# Editing a minibinder against a Veillonella DUF3310 protein

A histidine, able both to hydrogen-bond and to offer a flat ring for packing, stands out among the leucines and phenylalanines of this largely helical site. It belongs to a DUF3310 domain-containing protein from an unclassified Veillonella. Every structure and effect described here is predicted, and none comes from a binding measurement.

Target sequence: MNDNVNKPEYYNRGKIEVWEFIEDQGLDYHTGNAVKYIARAGFKDPSKEVEDLQKAIAFLDRKIKVLEGTTNVNTKITNFLDFTETLTSKQREFLENKFNVCVDMLSAAIDNCIREETMHAEKECIKWFHSMLTYSSLIKCKPVQQKVTDLFKELQDIGIF

Starting binder: DTLERLDLFIEYRENPGPDARKKVREAFSKSGLSDPLLDSLFASIMKYSPKEFRELRRQLEESR

Computed backbone of the complex, before any changes:
């Protein structure tokens, strides 16, 4: 057994590599990563089988939250009609675009943080959350406030806050 | 309103102190922000210079 040379073996034990399966079935980022961690659980490092399964669960849970709209990580806020401000529609669109860019960037940073578990990935999450919070503080809108609260809780759940 | 909140952030960044911090807290007193989120808001404001907030204010006014 040549563990150092065959490090990819935990994704490559059969005729189909895990990444090939993910691409062939068209799995998205979340479900594809969940399959990756399921496939390697107990084979990359037998002492970390539970940890790998927990990572798979985290990706599935995040996919479910996106589908249910509870995180709004991949969902734009497109209805700011609850604004009680005197801003013009162009001014509202400007703030809306700034906020939604931050949400998109935070979503990507959260996914990277789950995947890479690096200090850089954590700093990116904090950076984009703070930018998002700044713009959301300028927007007096319940859907925006709820999205911020949900994303803060998600960051707490993964240990960043 | 939005421009008033921006002006409070600029004031806080130019002259940080108890009075400016109190004004920001009062502006968000009925916002529904939890205490941890309000603390995070102050941390997020500290990431911007007064110049950056002024530029945002200018861009917002010009987006008419």
């Amino acid at each position: 057994m040549n563990d150092n040379v065959n490090k990819p073996e935990y994704y490559n034990r059969g005729k189909i590599e895990v990444w090939e399966f993910i691409e062939d079935q068209g799995l998205d980022y979340h479900t594809g990563n969940a399959v990756k961690y399921i496939a390697r659980a107990g084979f990359k490092d037998p002492s970390k089988e539970v940890e790998d399964l927990q990572k798979a669960i985290a990706f599935l849970d995040r996919k479910i939250k996106v589908l249910e709209g509870t995180t709004n990580v991949n969902t734009k806020i497109t209805n700011f009609l609850d604004f009680t401000e005197t801003l013009t529609s162009k001014q509202r669109e400007f703030l809306e675009n700034k906020f939604n860019v931050c949400v998109d960037m935070l979503s990507a940073a959260i996914d990277n943080c789950i995947r890479e578990e690096t200090m850089h990935a954590e700093k990116e999450c904090i950076k984009w959350f703070h930018s998002m919070l700044t713009y959301s503080s300028l927007i007096k809108c319940k859907p925006v406030q709820q999205k911020v609260t949900d994303l803060f809780k998600e960051l707490q759940d993964i240990g960043i806050f | 309103d939005t421009l008033e909140r921006l002006d409070l952030f600029i004031e806080y960044r130019e002259n940080p102190g108890p009075d400016a911090r109190k004004k920001v807290r009062e502006a968000f007193s009925k916002s529904g922000l939890s205490d941890p989120l309000l603390d995070s808001l102050f941390a997020s404001i500290m990431k911007y210079s007064p110049k950056e907030f002024r530029e945002l204010r200018r861009q917002l006014e010009e987006s008419r």

The binder has four helices and 64 residues. Below, residues numbered up to 64 are the binder's, and higher numbers, like that histidine, His130, are the target's.

## 1. Position 41

The first variant, built from the starting design, has aspartate in place of Leu41. It is predicted to be a much weaker binder. Leu41, on helix 3, rests against the target's Leu133, whereas the variant cannot be placed reliably. Burying a charge beside a leucine probably costs too much, and the starting design remains the working design.

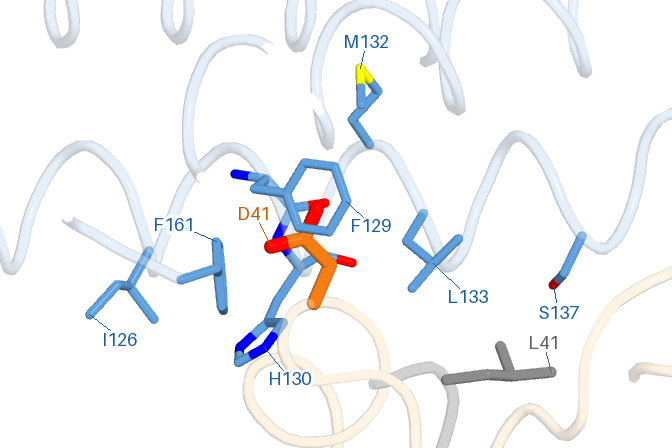
Aspartate in place of Leu41, laid onto the earlier pose near His130 and Leu133, with the old side chain gray, the new one orange and target residues blue. Here and below, any dashes link polar atoms that lie close in one sampled model; a bond that most other predictions lack is treated as absent in the text.

## 2. Position 33

Should the binder carry tryptophan in place of Leu33, its predicted affinity rises. The leucine, in a loop, only grazes Gln145. Tryptophan lies against Leu133, Ser137, Gln145 and Val148 and hydrogen-bonds to the Gln145 backbone, while the binder's Phe9 and Leu37 add contacts. The large ring seems to fill space that leucine leaves empty, with its NH available as a donor. This becomes the working design.

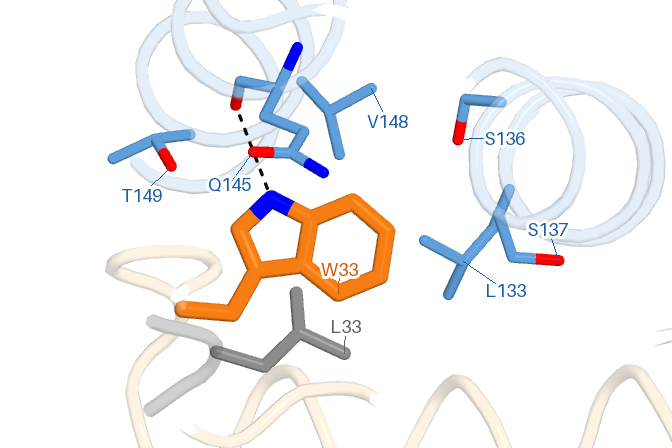
Tryptophan in place of Leu33, with Leu133, Ser137, Gln145 and Val148.

## 3. Positions 33, 37 and 43

With phenylalanine in place of both Trp33 and Leu37, and serine in place of Ala43, modelled affinity falls sharply. No dependable complex emerges. Phenylalanine cannot make Trp33's hydrogen bond, and it may crowd Leu37's spot among Phe129, Leu133, Val148 and Phe152. Ala43 only skims His130. The edits cannot be judged separately, and none is kept.

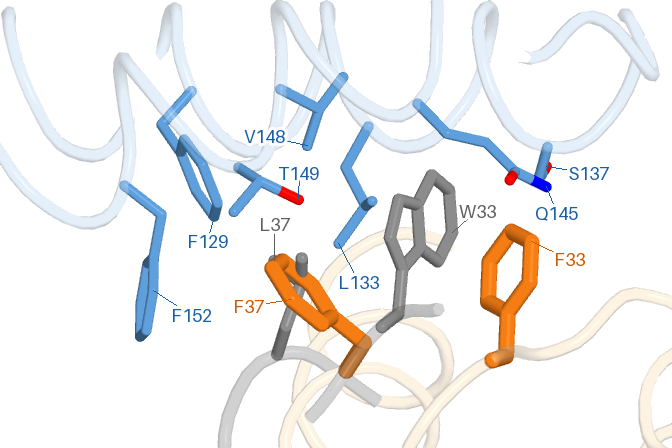
Phenylalanine in place of Trp33 and Leu37, with Phe129, Leu133, Gln145, Val148 and Phe152.

## 4. Positions 41 and 56

Next come tryptophan in place of Leu41 and methionine in place of Leu56. The predicted outcome is a decline. Trp41 retains Leu133 and reaches Ser137 with a hydrogen bond, but Trp33 loses that serine, suggesting that the rings compete for room. On helix 4, Met56 keeps Tyr135 and gives up Phe94. New contacts from the binder's Arg5, including a salt bridge to Glu85, apparently do not compensate, so the working design stands.

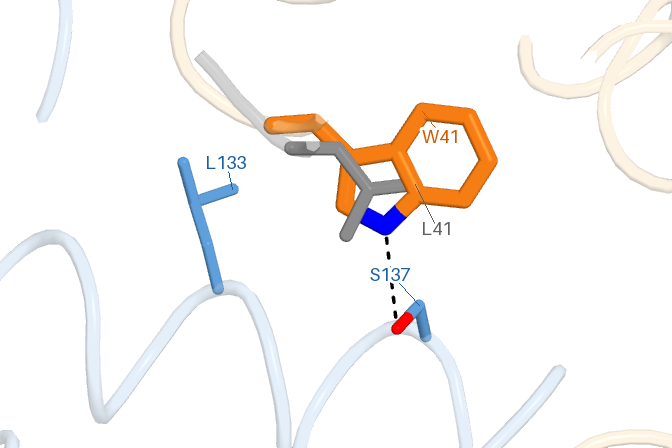
Tryptophan in place of Leu41, with Leu133 and Ser137.

## 5. Positions 32 and 60

For serine in place of Gly32 and tyrosine in place of Leu60, the computed verdict is roughly neutral. Ser32 brushes Gln145, where glycine had no lasting contact. Tyr60 preserves the leucine's backbone hydrogen bond to Gln91 and its packing with Phe94 and Leu95, and also leans on Gln91. A ring appears to fit here, but the pair brings no clear benefit and is not kept.

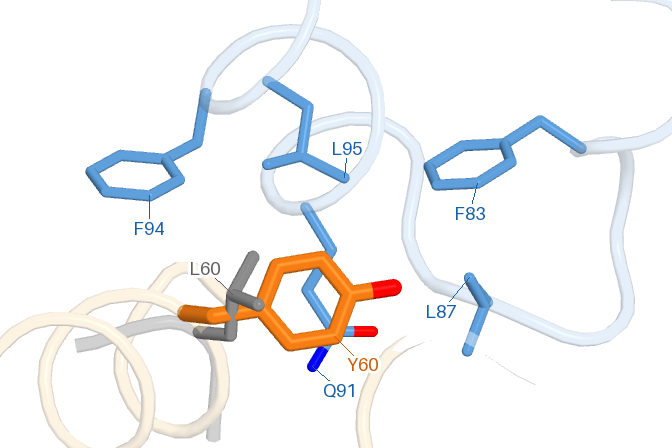
Tyrosine in place of Leu60, with Gln91, Phe94 and Leu95.

## 6. Positions 28, 34 and 40

This variant has tyrosine in place of both Phe28 and Ser34, and proline in place of Ser40. It is predicted to bind far more weakly, and its position on the target is uncertain. In the working design, Phe28 meets Ser137, Ser34 grazes Phe152, and Ser40 sits loosely by His130, Leu133, Phe152 and Phe161. Proline may disrupt helix 3, though either tyrosine could also contribute. All are dropped.

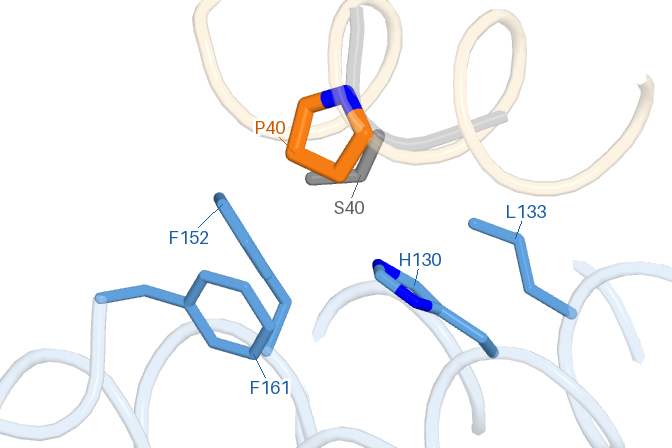
Proline in place of Ser40, laid onto the earlier pose near His130, Leu133, Phe152 and Phe161.

## 7. Positions 1 and 53

Give the binder asparagine in place of Asp1 and valine in place of Phe53, and its expected affinity plummets. No trustworthy pose is found. Asp1 has only glancing contact with Glu85, Thr86 and Lys140, as does Phe53 with Thr134, so the interface hardly explains this. Phe53 might support the binder's own fold. The working design is unchanged.

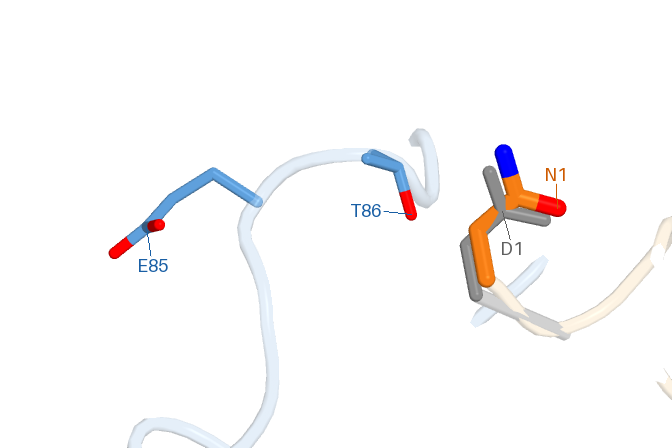
Asparagine in place of Asp1, with Glu85 and Thr86.

## 8. Positions 37 and 53

With threonine in place of Leu37 and leucine in place of Phe53, predicted affinity drops steeply. The model cannot settle on a binding mode. Threonine would bring a hydroxyl to the greasy patch around Phe129, Val148 and Phe152, while Phe53, again, has little target contact to lose. Either edit could be responsible, and neither is kept.

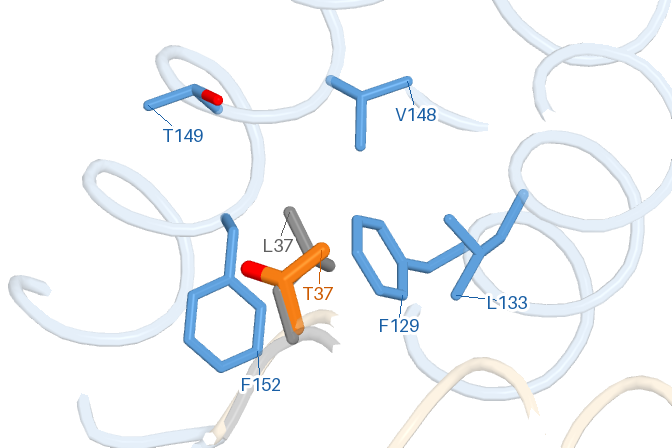
Threonine in place of Leu37, with Phe129, Leu133, Val148 and Phe152.

## 9. Positions 1 and 60

The edits here are glycine in place of Asp1 and asparagine in place of Leu60. The computed result is a large decline, with no credible placement on the target. A small amide is plausibly a poor partner for Phe94 and Leu95, which Leu60 covers, although the loss of Asp1 may matter too. The working design stays.

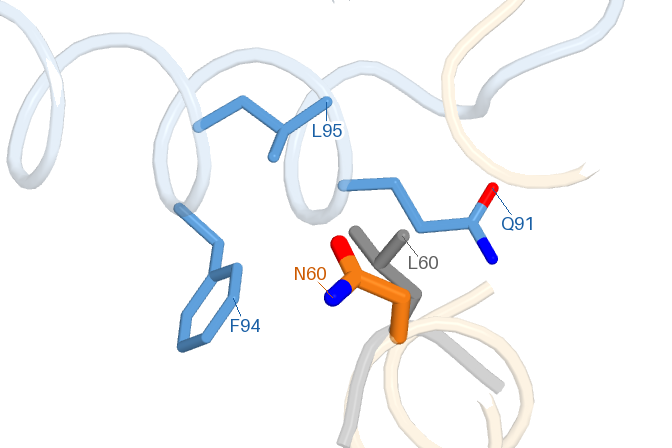
Asparagine in place of Leu60, laid onto the earlier pose near Gln91, Phe94 and Leu95.

## 10. Positions 37 and 44

For valine in place of Leu37 and alanine in place of Ser44, the predicted verdict is strongly favorable. Val37 retains only Phe152 from the leucine's partners. Ala44 stays against His130 without the serine's hydrogen bond to Thr134, and Trp33 picks up Ser136.

The mostly shrinking contacts do not explain the gain. Smaller nonpolar side chains may let helix 3 seat better, and alanine favors helices, but neither edit is tested alone. Both enter the working design.

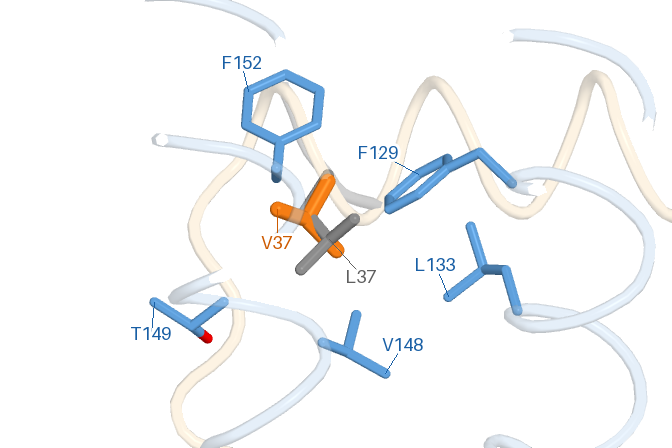
Valine in place of Leu37, with Phe129, Leu133, Val148 and Phe152.

## 11. Position 36

A variant with tyrosine in place of Pro36 is predicted to be the weaker binder. Both residues lie against Phe152, and the binder even adds contacts to Lys140 and Gln91, so the contacts give no clear cause. Proline's rigidity may suit the start of helix 3, and it stays.

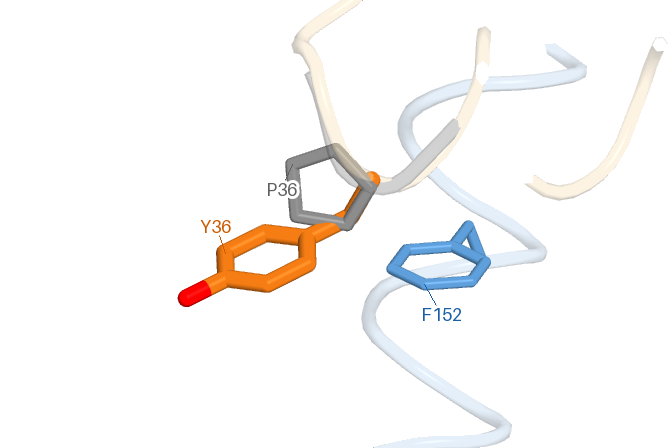
Tyrosine in place of Pro36, with Phe152.

## 12. Position 6

Should the binder carry phenylalanine in place of Leu6, its modelled affinity holds about steady. Either side chain, projecting from helix 1, meets Leu138. The binder's Arg5 gains contact with Lys140, though that brings like charges together. Extra bulk seems to buy nothing, and Leu6 remains.

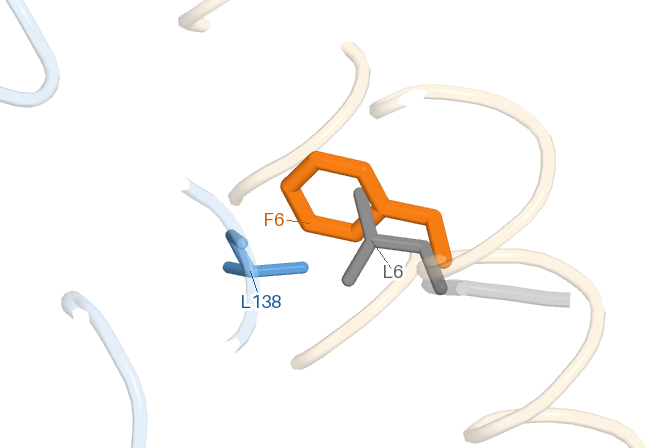
Phenylalanine in place of Leu6, with Leu138.

## 13. Positions 40, 56 and 59

With glutamine in place of Ser40, isoleucine in place of Leu56 and phenylalanine in place of Gln59, predicted affinity rises. Where serine made only light contact, Gln40 extends to Phe129 and Phe161 and hydrogen-bonds to His130. Ile56 leaves Phe94 and just brushes Tyr135 and Leu138. Phe59 stays against Phe94, as the glutamine did, now pairing ring with ring. Glutamine's reach and the aromatic pairing are both plausible contributors, and the whole set joins the working design.

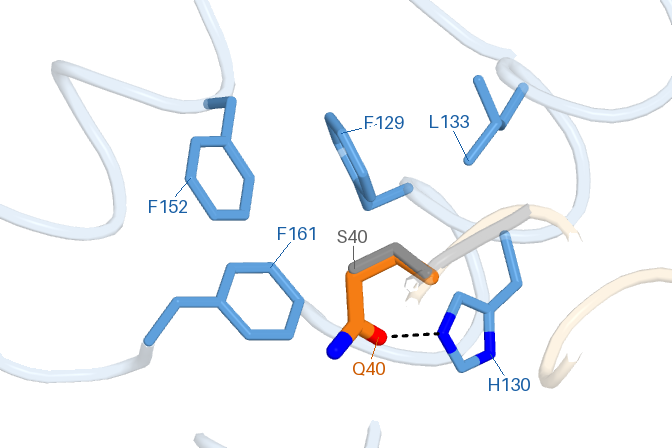
Glutamine in place of Ser40, with Phe129, His130 and Phe161.

## 14. Position 1

The only edit is serine in place of Asp1, and the computed outcome is a decline. Aspartate lightly touches Glu85 and Lys140, while serine has no stable partner. Attraction to Lys140 might matter, but Glu85 would repel the same charge, so that explanation is tentative. Asp1 is retained.

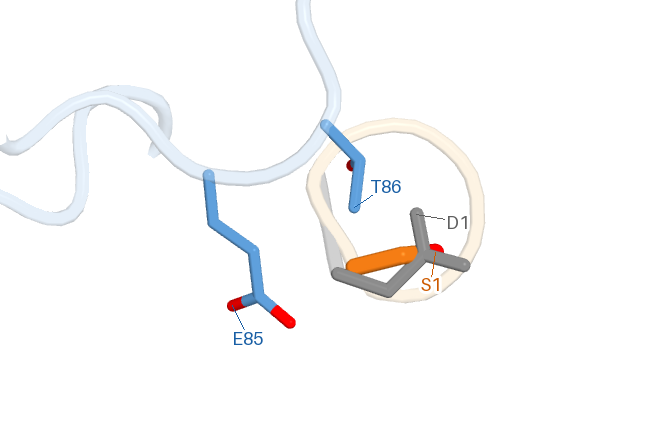
Serine in place of Asp1, with Glu85 and Thr86.

## 15. Positions 41 and 60

For isoleucine in place of Leu41 and valine in place of Leu60, the predicted verdict is strongly unfavorable. Ile41 still meets Leu133. Val60 loses Phe94, Leu95 and the backbone hydrogen bond to Gln91, and the binder's Lys47 loses its bond to His130. Valine looks too short, although both new residues are β-branched and could unsettle their helices. Neither is kept.

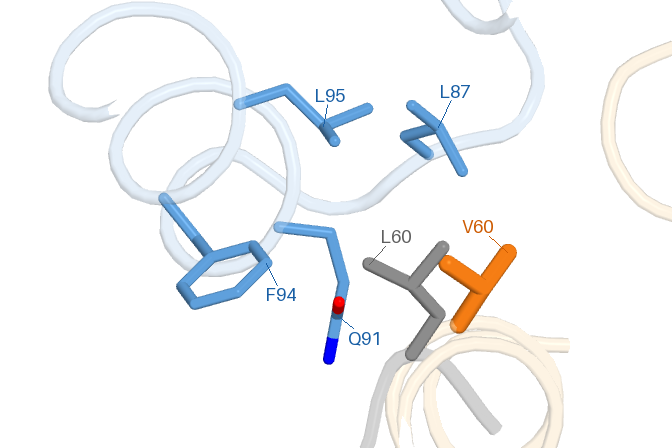
Valine in place of Leu60, with Leu87, Gln91, Phe94 and Leu95.

## 16. Positions 41, 59 and 60

This variant combines isoleucine in place of Leu41, leucine in place of Phe59 and methionine in place of Leu60. It is predicted to bind much more weakly and yields no reliable complex. The original residues cover Leu133, Phe94 and Leu95, and all the replacements are hydrophobic, so shape probably matters as well. Ile41 is shared with the previous variant, but is never isolated. The working design stands.

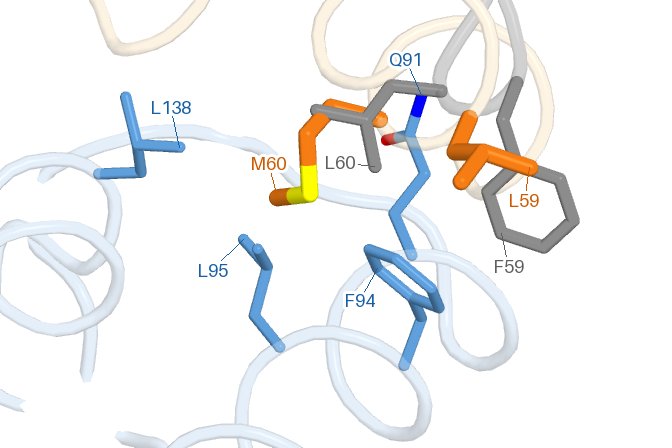
Leucine in place of Phe59 and methionine in place of Leu60, with Gln91, Phe94, Leu95 and Leu138.

## 17. Positions 3 and 9

If the binder has valine in place of both Leu3 and Phe9, its expected affinity falls a long way. Position 3 has no lasting target contact either way. Val9 loses the phenylalanine's hold on Ser137 and Leu138, and farther off, Lys47 leaves His130 and Tyr48 shifts from Thr134 to His130. Shortening helix 1's side chains may alter how the whole bundle sits. Both edits are dropped.

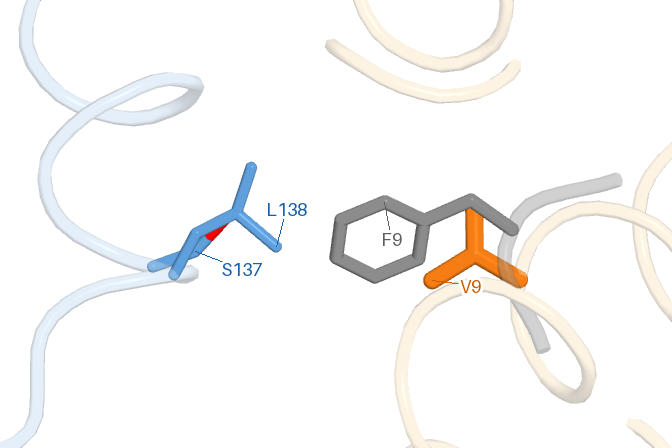
Valine in place of Phe9, with Ser137 and Leu138.

## What this target wants from a binder

The best design is variant 13, which carries Trp33, Val37, Gln40, Ala44, Ile56 and Phe59. Its interface is modelled with confidence, and it is predicted to bind far better than the start.

Final binder: DTLERLDLFIEYRENPGPDARKKVREAFSKSGWSDPVLDQLFAAIMKYSPKEFREIRRFLEESR

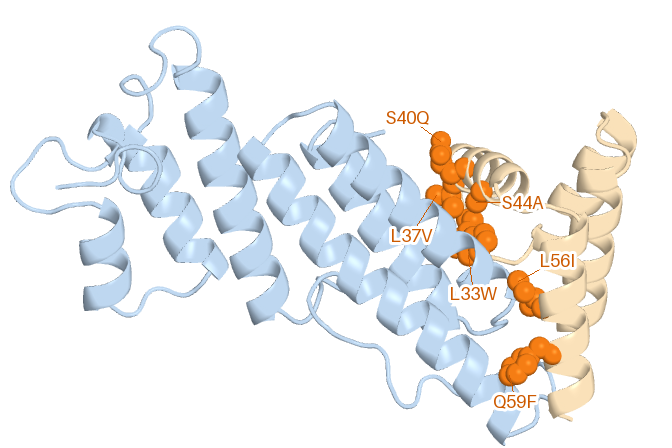
The final complex, with the target pale blue, the binder pale orange and side chains that differ from the start as orange spheres.

The predictions favor tryptophan at binder position 33, spanning Leu133 to Val148 and hydrogen-bonding to the Gln145 backbone. Along helix 3, they favor Pro36 and Val37 against Phe152, Leu41 against Leu133, and Gln40, Ala44 and Lys47 around His130, with the long polar side chains supplying hydrogen bonds. On the flanks, they favor sizeable hydrophobic residues: leucine or phenylalanine at 6 and Phe9 over Leu138, and Phe59 and Leu60 over Phe94, with tyrosine apparently tolerated at 60. Support for Val37, Gln40, Ala44, Ile56 and Phe59 comes only from combined edits.

Single edits argue against a negative charge at 41, tyrosine at 36 and serine at 1. Combined edits suggest avoiding proline at 40, other bulky or β-branched residues at 41, short side chains at 9 and 60, and replacements for Phe53. Extra contacts alone are a poor guide, since several variants gain them and are still predicted to bind less well.